Engineer: One glutamate on the target, a DUF86 domain-containing protein from Brevundimonas, meets all three CDR loops of our starting nanobody. Numbering is sequential along each chain, with no antibody scheme.

The target is: MSDEADANLIAEILDAAGRVKSYIATEGREGFMRQTQVYDAVCMNLLRTGECARFLSDGIKTRLPDIPWLDIVNLRNRVAHSYETLKPDVLWLIASISLPELDQALRSLDDV

The starting binder is: EVQLVESGGGLVQAGGSLRLFCAASGFSISPPAMAWLRQAPGKRREWVATIGVDGTIVYADSVKDRFTISRDNAKNTVSLQMNSLKPEDTAIYFCARTFMWFGDLDVGALTYWGQGTQVTVSS

Backbone model:
Amino acid sequence: MSDEADANLIAEILDAAGRVKSYIATEGREGFMRQTQVYDAVCMNLLRTGECARFLSDGIKTRLPDIPWLDIVNLRNRVAHSYETLKPDVLWLIASISLPELDQALRSLDDV
Amino acid sequence: EVQLVESGGGLVQAGGSLRLFCAASGFSISPPAMAWLRQAPGKRREWVATIGVDGTIVYADSVKDRFTISRDNAKNTVSLQMNSLKPEDTAIYFCARTFMWFGDLDVGALTYWGQGTQVTVSS
């Protein structure tokens, strides 16, 4: 994967994280839990994040070794293939805590 | 080596308060997300509270408004202030570094754990 491809994938993840942050700031936990449209929008952007993470190079991943890259990809697979098994309280923690942590970690990379 | 050491547990009467501490060595407790979990006898480990990279705090419903999580970056510690304690709060309390992305709130092998500190709340 080229340096340009990694930069594009990172930009996509940062965009998805920004959208999730906006949705949950506007709607809160109650909106996330009660409004199917909000819940589905968050899950779609988690799917985008995991898809991009699947294609990120080992060069990026080894620079951020504390990020659980396999778990991020596995969440994408569950969203895509087993949507009905998702637990809203876990997704809320991912959206409100874990995704911002990934966003900050990616922004700390100064050459992409 | 990375270590987390919990302290501050003890025996307390219902309605009382305790403050737990988690001292980290081998890594900084900020910016990563830090969590408190607990395990009562014969029960699965239960998530209690998380403090995120941007200072966002999330509590389990069972402890909301009674417990307060905080970080002290100068001391490299995470704290849990526990007020209005109930017998059902009796458990071993663990602090953890967690990057929750998959599965249940049982944060298993993907996090660092301390040895835990016992909290016992008598009626």

How do they fit together?

Analyst: Every structure and effect here is predicted, and none rests on measurement. That glutamate is target E101, which hydrogen-bonds to the backbone of binder A33, touches binder V53 and forms a salt bridge with binder R97. The binder's W47, T50, T56 and V58 cover a helical patch at target L93 and I97, while its W101 lies among target residues including I72, L75 and I94. Each round's substitutions are made in the best binder so far, the incumbent, and judged against it.

Engineer: In CDR1, P32 only grazes target E101. Is P32F likely to harm binding?

Analyst: No, it is predicted to help, and this variant becomes the incumbent. F32 rests against target D66, and binder L105 gains contact with target L93. The larger ring probably reaches surface that proline cannot.

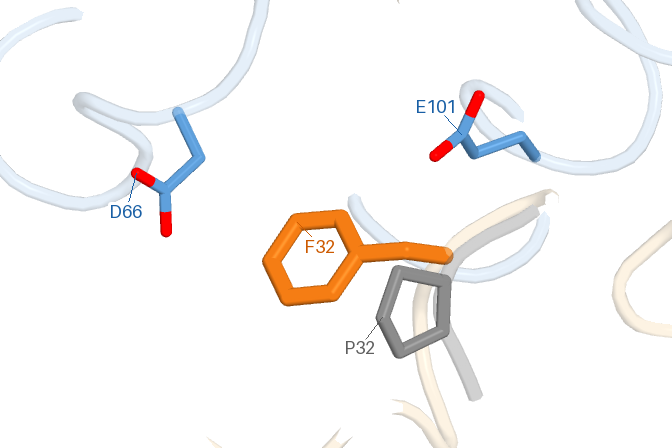
P32F is shown with target D66 and E101, with the old side chain gray, the new one orange and target residues blue. In every panel, a dashed line is a polar contact in that particular model; the text counts only contacts that most of the models share.

Engineer: With F32 against target D66, which way does affinity move with F32L?

Analyst: Downward, in the prediction, so F32 stays. Leucine gives up D66 and merely brushes target E101, while binder F102 loses target D71. A branched side chain seems to lack the ring's reach.

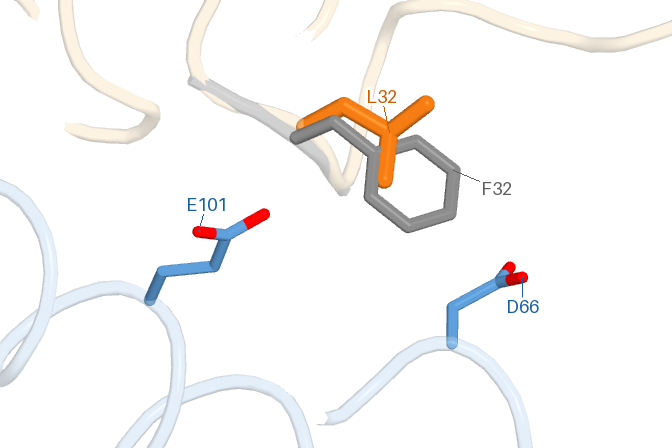
F32L is shown with target D66 and E101.

Engineer: In CDR3, F99 touches target D66 and P68, and F102 touches target D71. Would you keep or drop F99H with F102G?

Analyst: Keep it; predicted binding improves, and both carry forward. H99 lies against target P68 and D71, and the G102 backbone hydrogen-bonds to target R78. Binder M100 gains target L93, though binder D104 loses its salt bridge to target K87. Histidine may suit the acidic surroundings, and glycine may free the loop to bend, but neither can be credited alone.

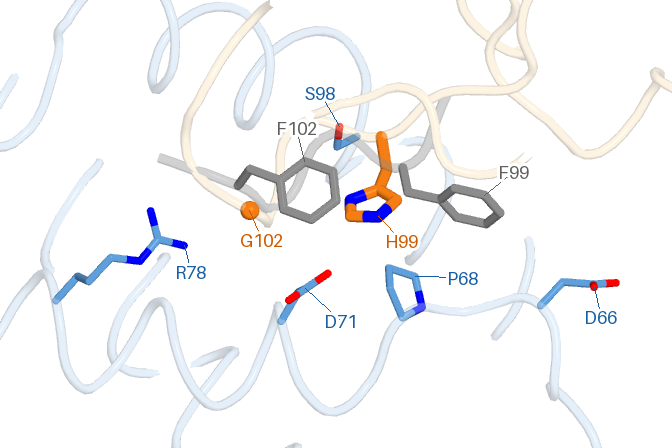
F99H and F102G are shown with target D66, P68, D71, R78 and S98.

Engineer: Binder W101 sits among target P68, D71, I72, L75, I94, S98, L99 and L102, with a backbone hydrogen bond to R78. Does W101R reduce affinity?

Analyst: Yes, predicted affinity falls sharply, and the incumbent stands. No reliable bound arrangement emerges. The likely trouble is putting a charge into a largely hydrophobic pocket while removing the ring that fills it.

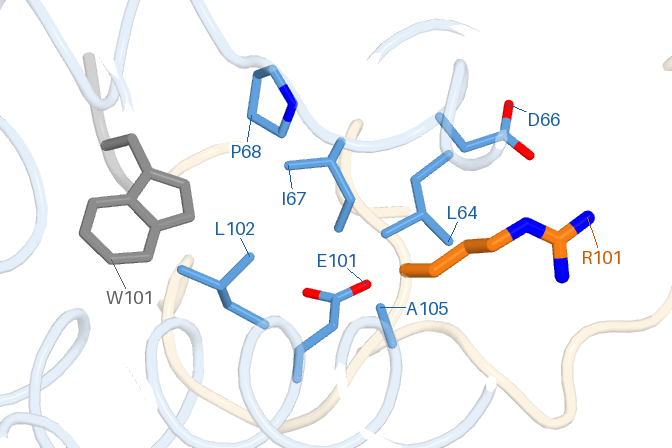
W101R is laid onto the earlier design's pose, near target residues including I67, P68, E101 and L102.

Engineer: At the base of CDR3, R97 now leans on target D66 and forms its salt bridge there. Is R97Y likely to be harmful?

Analyst: Yes, it is predicted to be very harmful, and it is dropped. The variant cannot be placed on the target with confidence. A bulky, rigid phenol may fit poorly where arginine offers a flexible partner for an acidic side chain.

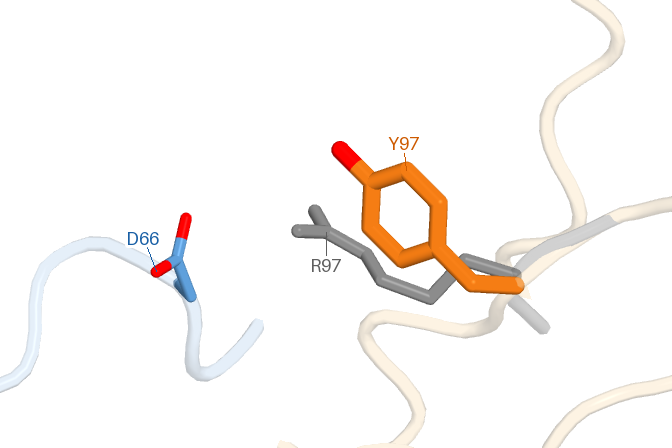
R97Y is laid onto the earlier design's pose beside target D66.

Engineer: R97 pairs with target D66, and the G102 backbone bonds to target R78. Where does affinity go with R97E plus G102H?

Analyst: Steeply downward, as computed, so neither is kept. There is no dependable structure to inspect. Glutamate could repel target D66 and E101, and histidine could restrict the loop, but this round cannot separate the two.

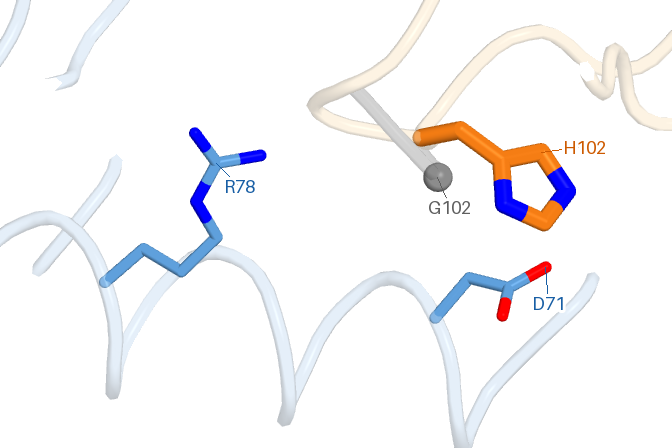
G102H is shown with target D71 and R78.

Engineer: D104 in CDR3 now only skims target K87 and V90. Would you keep D104I?

Analyst: Drop it; modelled binding suffers. I104 does settle against target V90 and L93, so the contacts don't explain the loss. Added hydrophobic contact is evidently no guarantee of a better design.

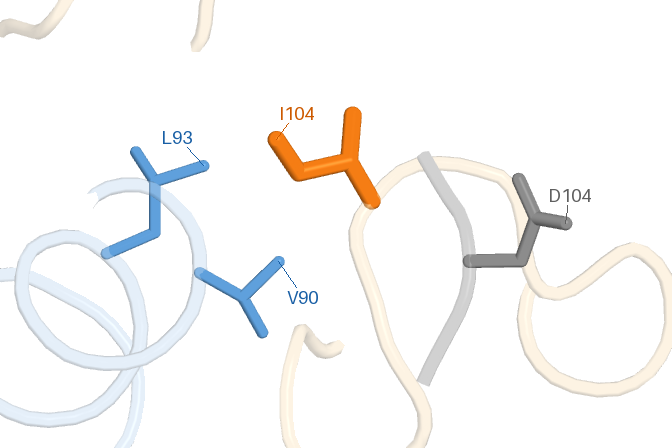
D104I is shown with target V90 and L93, with the old binder laid onto the new pose.

Engineer: Back to W101, in the target pocket that includes L75, L99 and L102. Does W101Y reduce affinity?

Analyst: Yes, affinity is expected to decrease, so tryptophan stays. Tyrosine retains target P68, D71, I72, I94 and S98 and the backbone bond to R78. It adds a hydrogen bond to the target's S98 backbone, and binder H99 adds one to target D71. But it misses all three leucines, which suggests that filling the pocket matters more than those extra bonds.

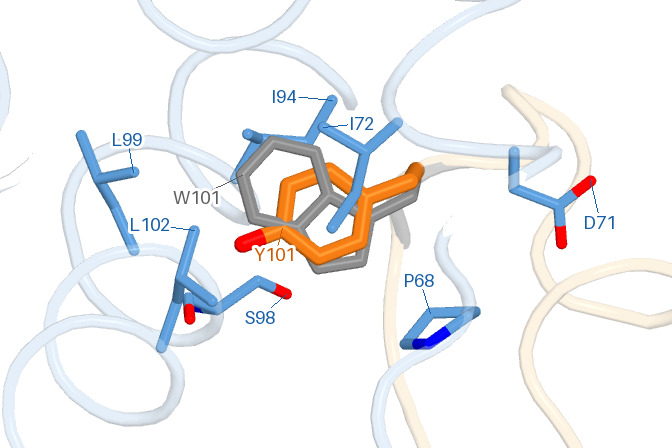
W101Y is shown with target P68, D71, I72, I94, S98, L99 and L102.

Engineer: V53 in CDR2 lies against target E101 and Q104. Is V53I likely to hurt?

Analyst: No, it is predicted to be about neutral, and the incumbent remains. Isoleucine touches the same pair, while binder A33 loses its backbone bond to target E101. The extra carbon appears to buy nothing.

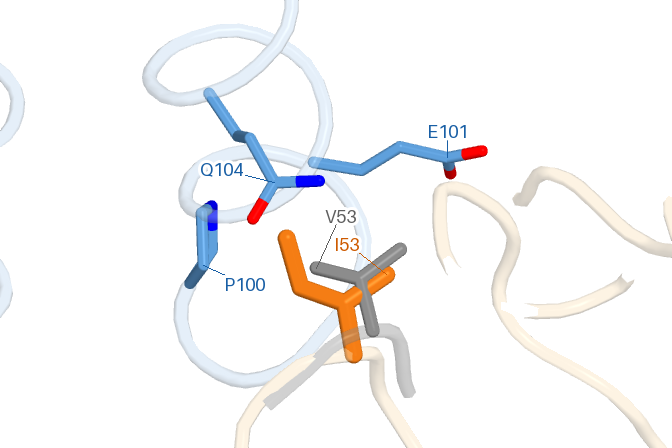
V53I is shown with target P100, E101 and Q104.

Engineer: R97 still has its salt bridge to target D66. Which direction does affinity take with R97G?

Analyst: Far downward, by prediction, so R97 stays. No trustworthy complex results. Glycine offers the nearby target acids no side chain to pair with, and it may also loosen the base of CDR3.

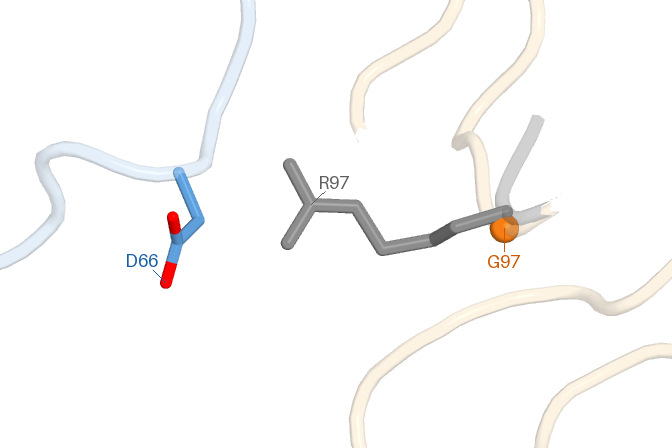
R97G is laid onto the earlier design's pose beside target D66.

Engineer: V53S replaces the valine touching target E101 and Q104. Keep it or drop it?

Analyst: Drop it; computed binding weakens. S53 touches target E101 and makes a backbone hydrogen bond with it, but loses Q104. Binder Y59 gains a backbone bond to target R29, and the one to target S98 passes from binder M100 to H99. Since valine and isoleucine fare alike, this position probably prefers branched, nonpolar bulk.

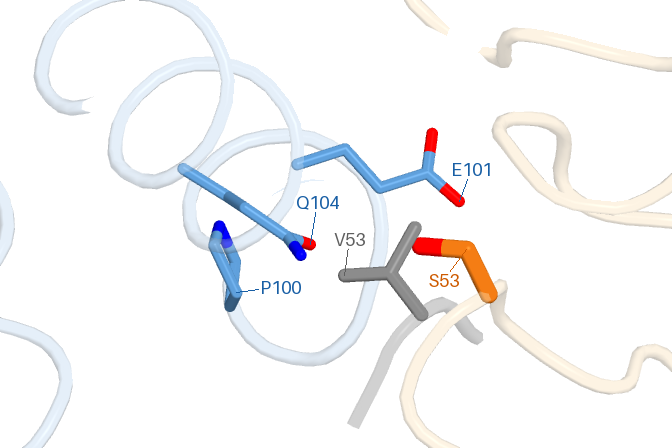
V53S is shown with target P100, E101 and Q104.

Engineer: F32 rests on target D66, and G52 in CDR2 just reaches target I97. Does F32L with G52N reduce affinity?

Analyst: Yes, modelled affinity drops greatly, and the incumbent holds. How this variant would sit is unresolved. F32L alone does less damage in an earlier background, so asparagine may add crowding near target I97, though G52N is not isolated here.

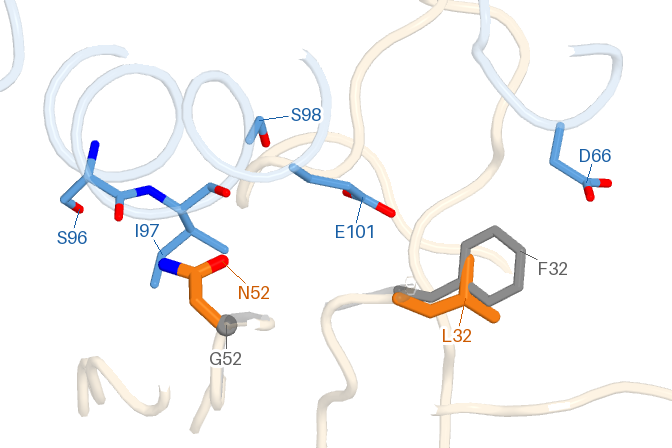
F32L and G52N are laid onto the earlier design's pose with target D66, S96, I97, S98 and E101.

Engineer: Besides F32 on target D66, there is L105 in CDR3, covering target V90 and L93. Is F32N with L105N likely to be harmful?

Analyst: Yes, severely so in the prediction, and neither carries forward. N32 has only a faint contact with target E101, as does N105 with target V90. Short polar amides probably cannot replace the lost packing, although each one's share is unknown.

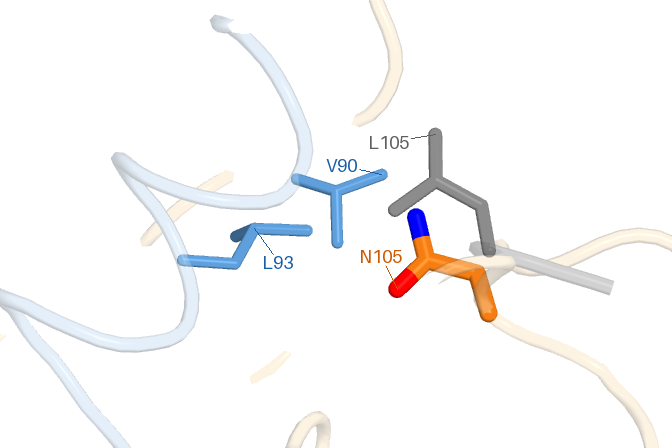
L105N is shown with target V90 and L93.

Engineer: T98 in CDR3 makes only glancing contact with target E101. Which way does T98F move affinity?

Analyst: Upward, as predicted, giving a new incumbent. F98 lightly touches target L93, I97 and E101. Binder M100 gains target V90, while binder H99 loses target D71. The ring may help seat the loop over the hydrophobic patch, but such light contacts explain the gain only partly.

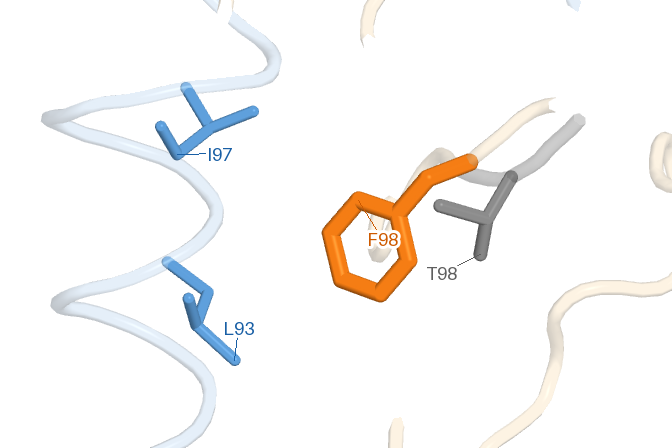
T98F is shown with target L93 and I97.

Engineer: R97 pairs with target D66. Binder M100 touches target V90, L93 and I94, with a backbone bond to S98. Would you keep R97H with M100A?

Analyst: Keep it; binding is expected to improve, and both join the incumbent. H97 hydrogen-bonds to target E101, and binder Y112 now hydrogen-bonds to target D66. A100 retains methionine's contacts except V90. Compact histidine may preserve a polar partnership that tyrosine, glutamate and glycine cannot, but the gain belongs to the two substitutions together.

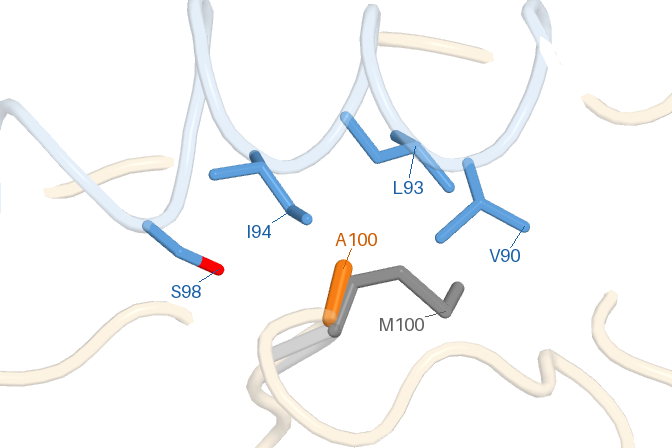
M100A is shown with target V90, L93, I94 and S98.

Engineer: Y112, at the end of CDR3, both touches and hydrogen-bonds to target D66. Does Y112W reduce affinity?

Analyst: No, predicted affinity seems steady, and the incumbent keeps Y112. Tryptophan stays against target D66 without the hydrogen bond, so aromatic contact may be enough here.

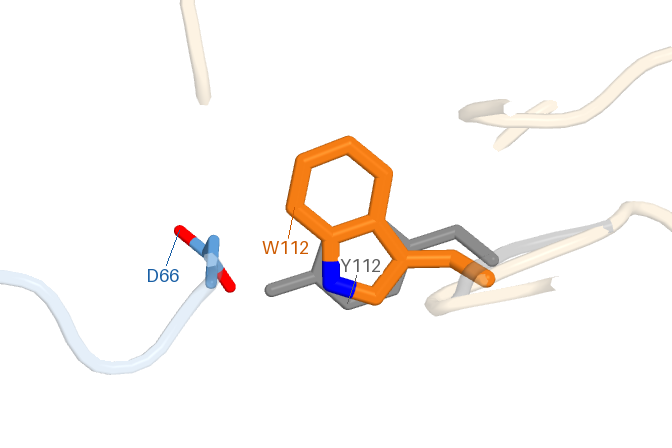
Y112W is shown with target D66.

Engineer: A100 sits on target L93 and I94, with its backbone bonded to target S98. Is A100G likely to harm binding?

Analyst: Yes, harm is predicted, so alanine stays. Glycine loses the bond and only grazes target V90, I94 and S98, while binder V53 loses target P100. Even a methyl group probably supplies useful packing and steadies the backbone.

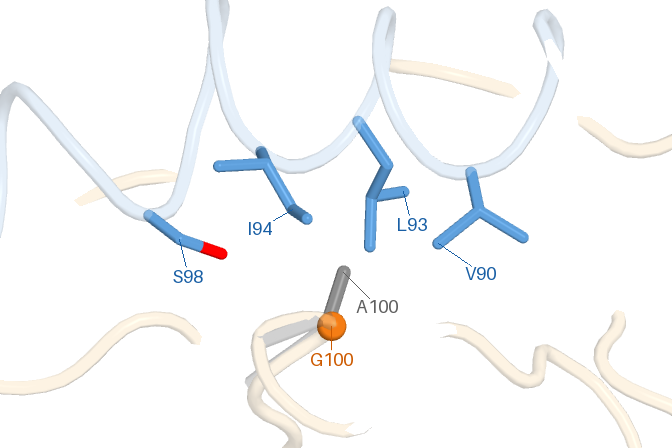
A100G is shown with target V90, L93, I94 and S98.

Engineer: H99 touches target P68, and G103 in the same loop brushes target R78, K87 and V90. Where does affinity move with H99V plus G103D?

Analyst: Downward, as modelled, leaving the incumbent in place. V99 still touches target P68, and D103 meets target R78 and makes a backbone bond to target K87. However, binder A100 comes away from target L93 and I94. That loss may outweigh the new polar contacts, and either substitution could cause it.

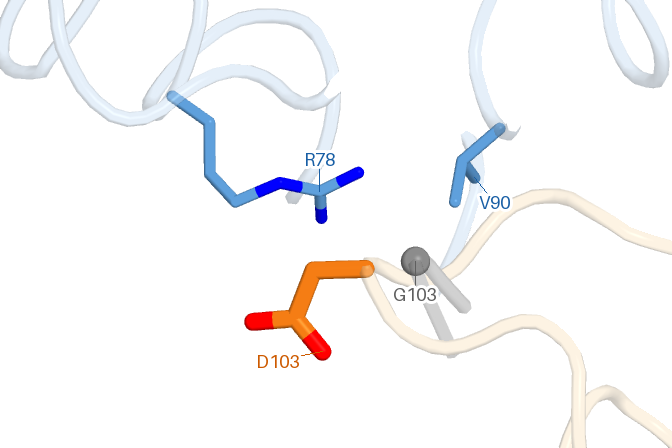
G103D is shown with target R78 and V90.

Engineer: W101 still fills the pocket lined by target I72, L75, I94, L99 and L102. Would you keep or drop W101N?

Analyst: Drop it; predicted binding suffers badly. Asparagine scarcely reaches target V90 and I94. Binder H97 gains contact with target D66, and binder H99 bonds to the target's D66 backbone and E101, apparently without compensating. Taken with arginine and tyrosine, this suggests that the pocket needs a large hydrophobic ring system.

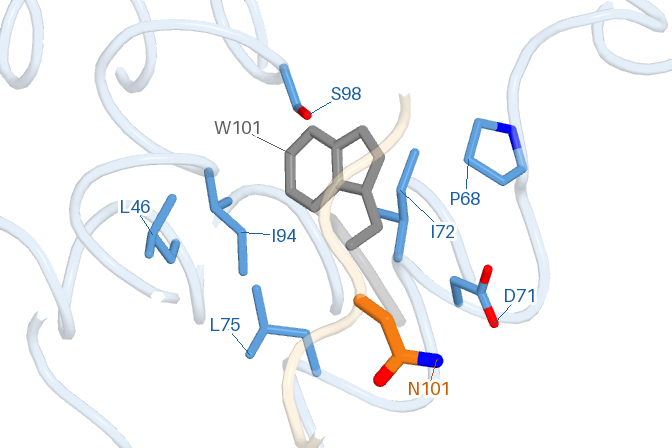
W101N is shown with target L46, P68, D71, I72, L75, I94 and S98.

Engineer: Which design ranks best overall?

Analyst: The one carrying P32F, R97H, T98F, F99H, M100A and F102G. It is predicted to bind far better than the start, and its interface is modelled with confidence.

Its sequence is: EVQLVESGGGLVQAGGSLRLFCAASGFSISPFAMAWLRQAPGKRREWVATIGVDGTIVYADSVKDRFTISRDNAKNTVSLQMNSLKPEDTAIYFCAHFHAWGGDLDVGALTYWGQGTQVTVSS

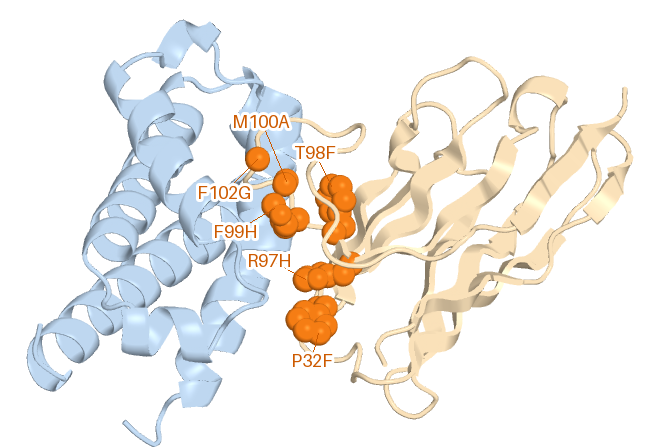
The whole final complex is shown with the target pale blue, the binder pale orange and the side chains that differ from the start as orange spheres.

Engineer: What does this target want from a binder?

Analyst: The predictions favor tryptophan at binder position 101, filling the pocket between the target's helices. Tyrosine falls short there, and arginine and asparagine fall far shorter. They also favor nonpolar cover for target V90, L93, I94 and I97, supplied by binder W47, V58, F98, A100 and L105. Position 100 can be as small as alanine but should keep a side chain.

Around the acidic target residues D66 and E101, they favor aromatic rings at binder positions 32 and 112, valine or isoleucine at 53, and a hydrogen-bond donor such as arginine or histidine at 97. Binder H97 is supported only together with A100, and H99 together with G102.

They argue against tyrosine or glycine at binder position 97, and probably glutamate too, as well as leucine at 32, serine at 53 and isoleucine at 104. Across the site, they disfavor giving up snug hydrophobic packing in exchange for extra hydrogen bonds.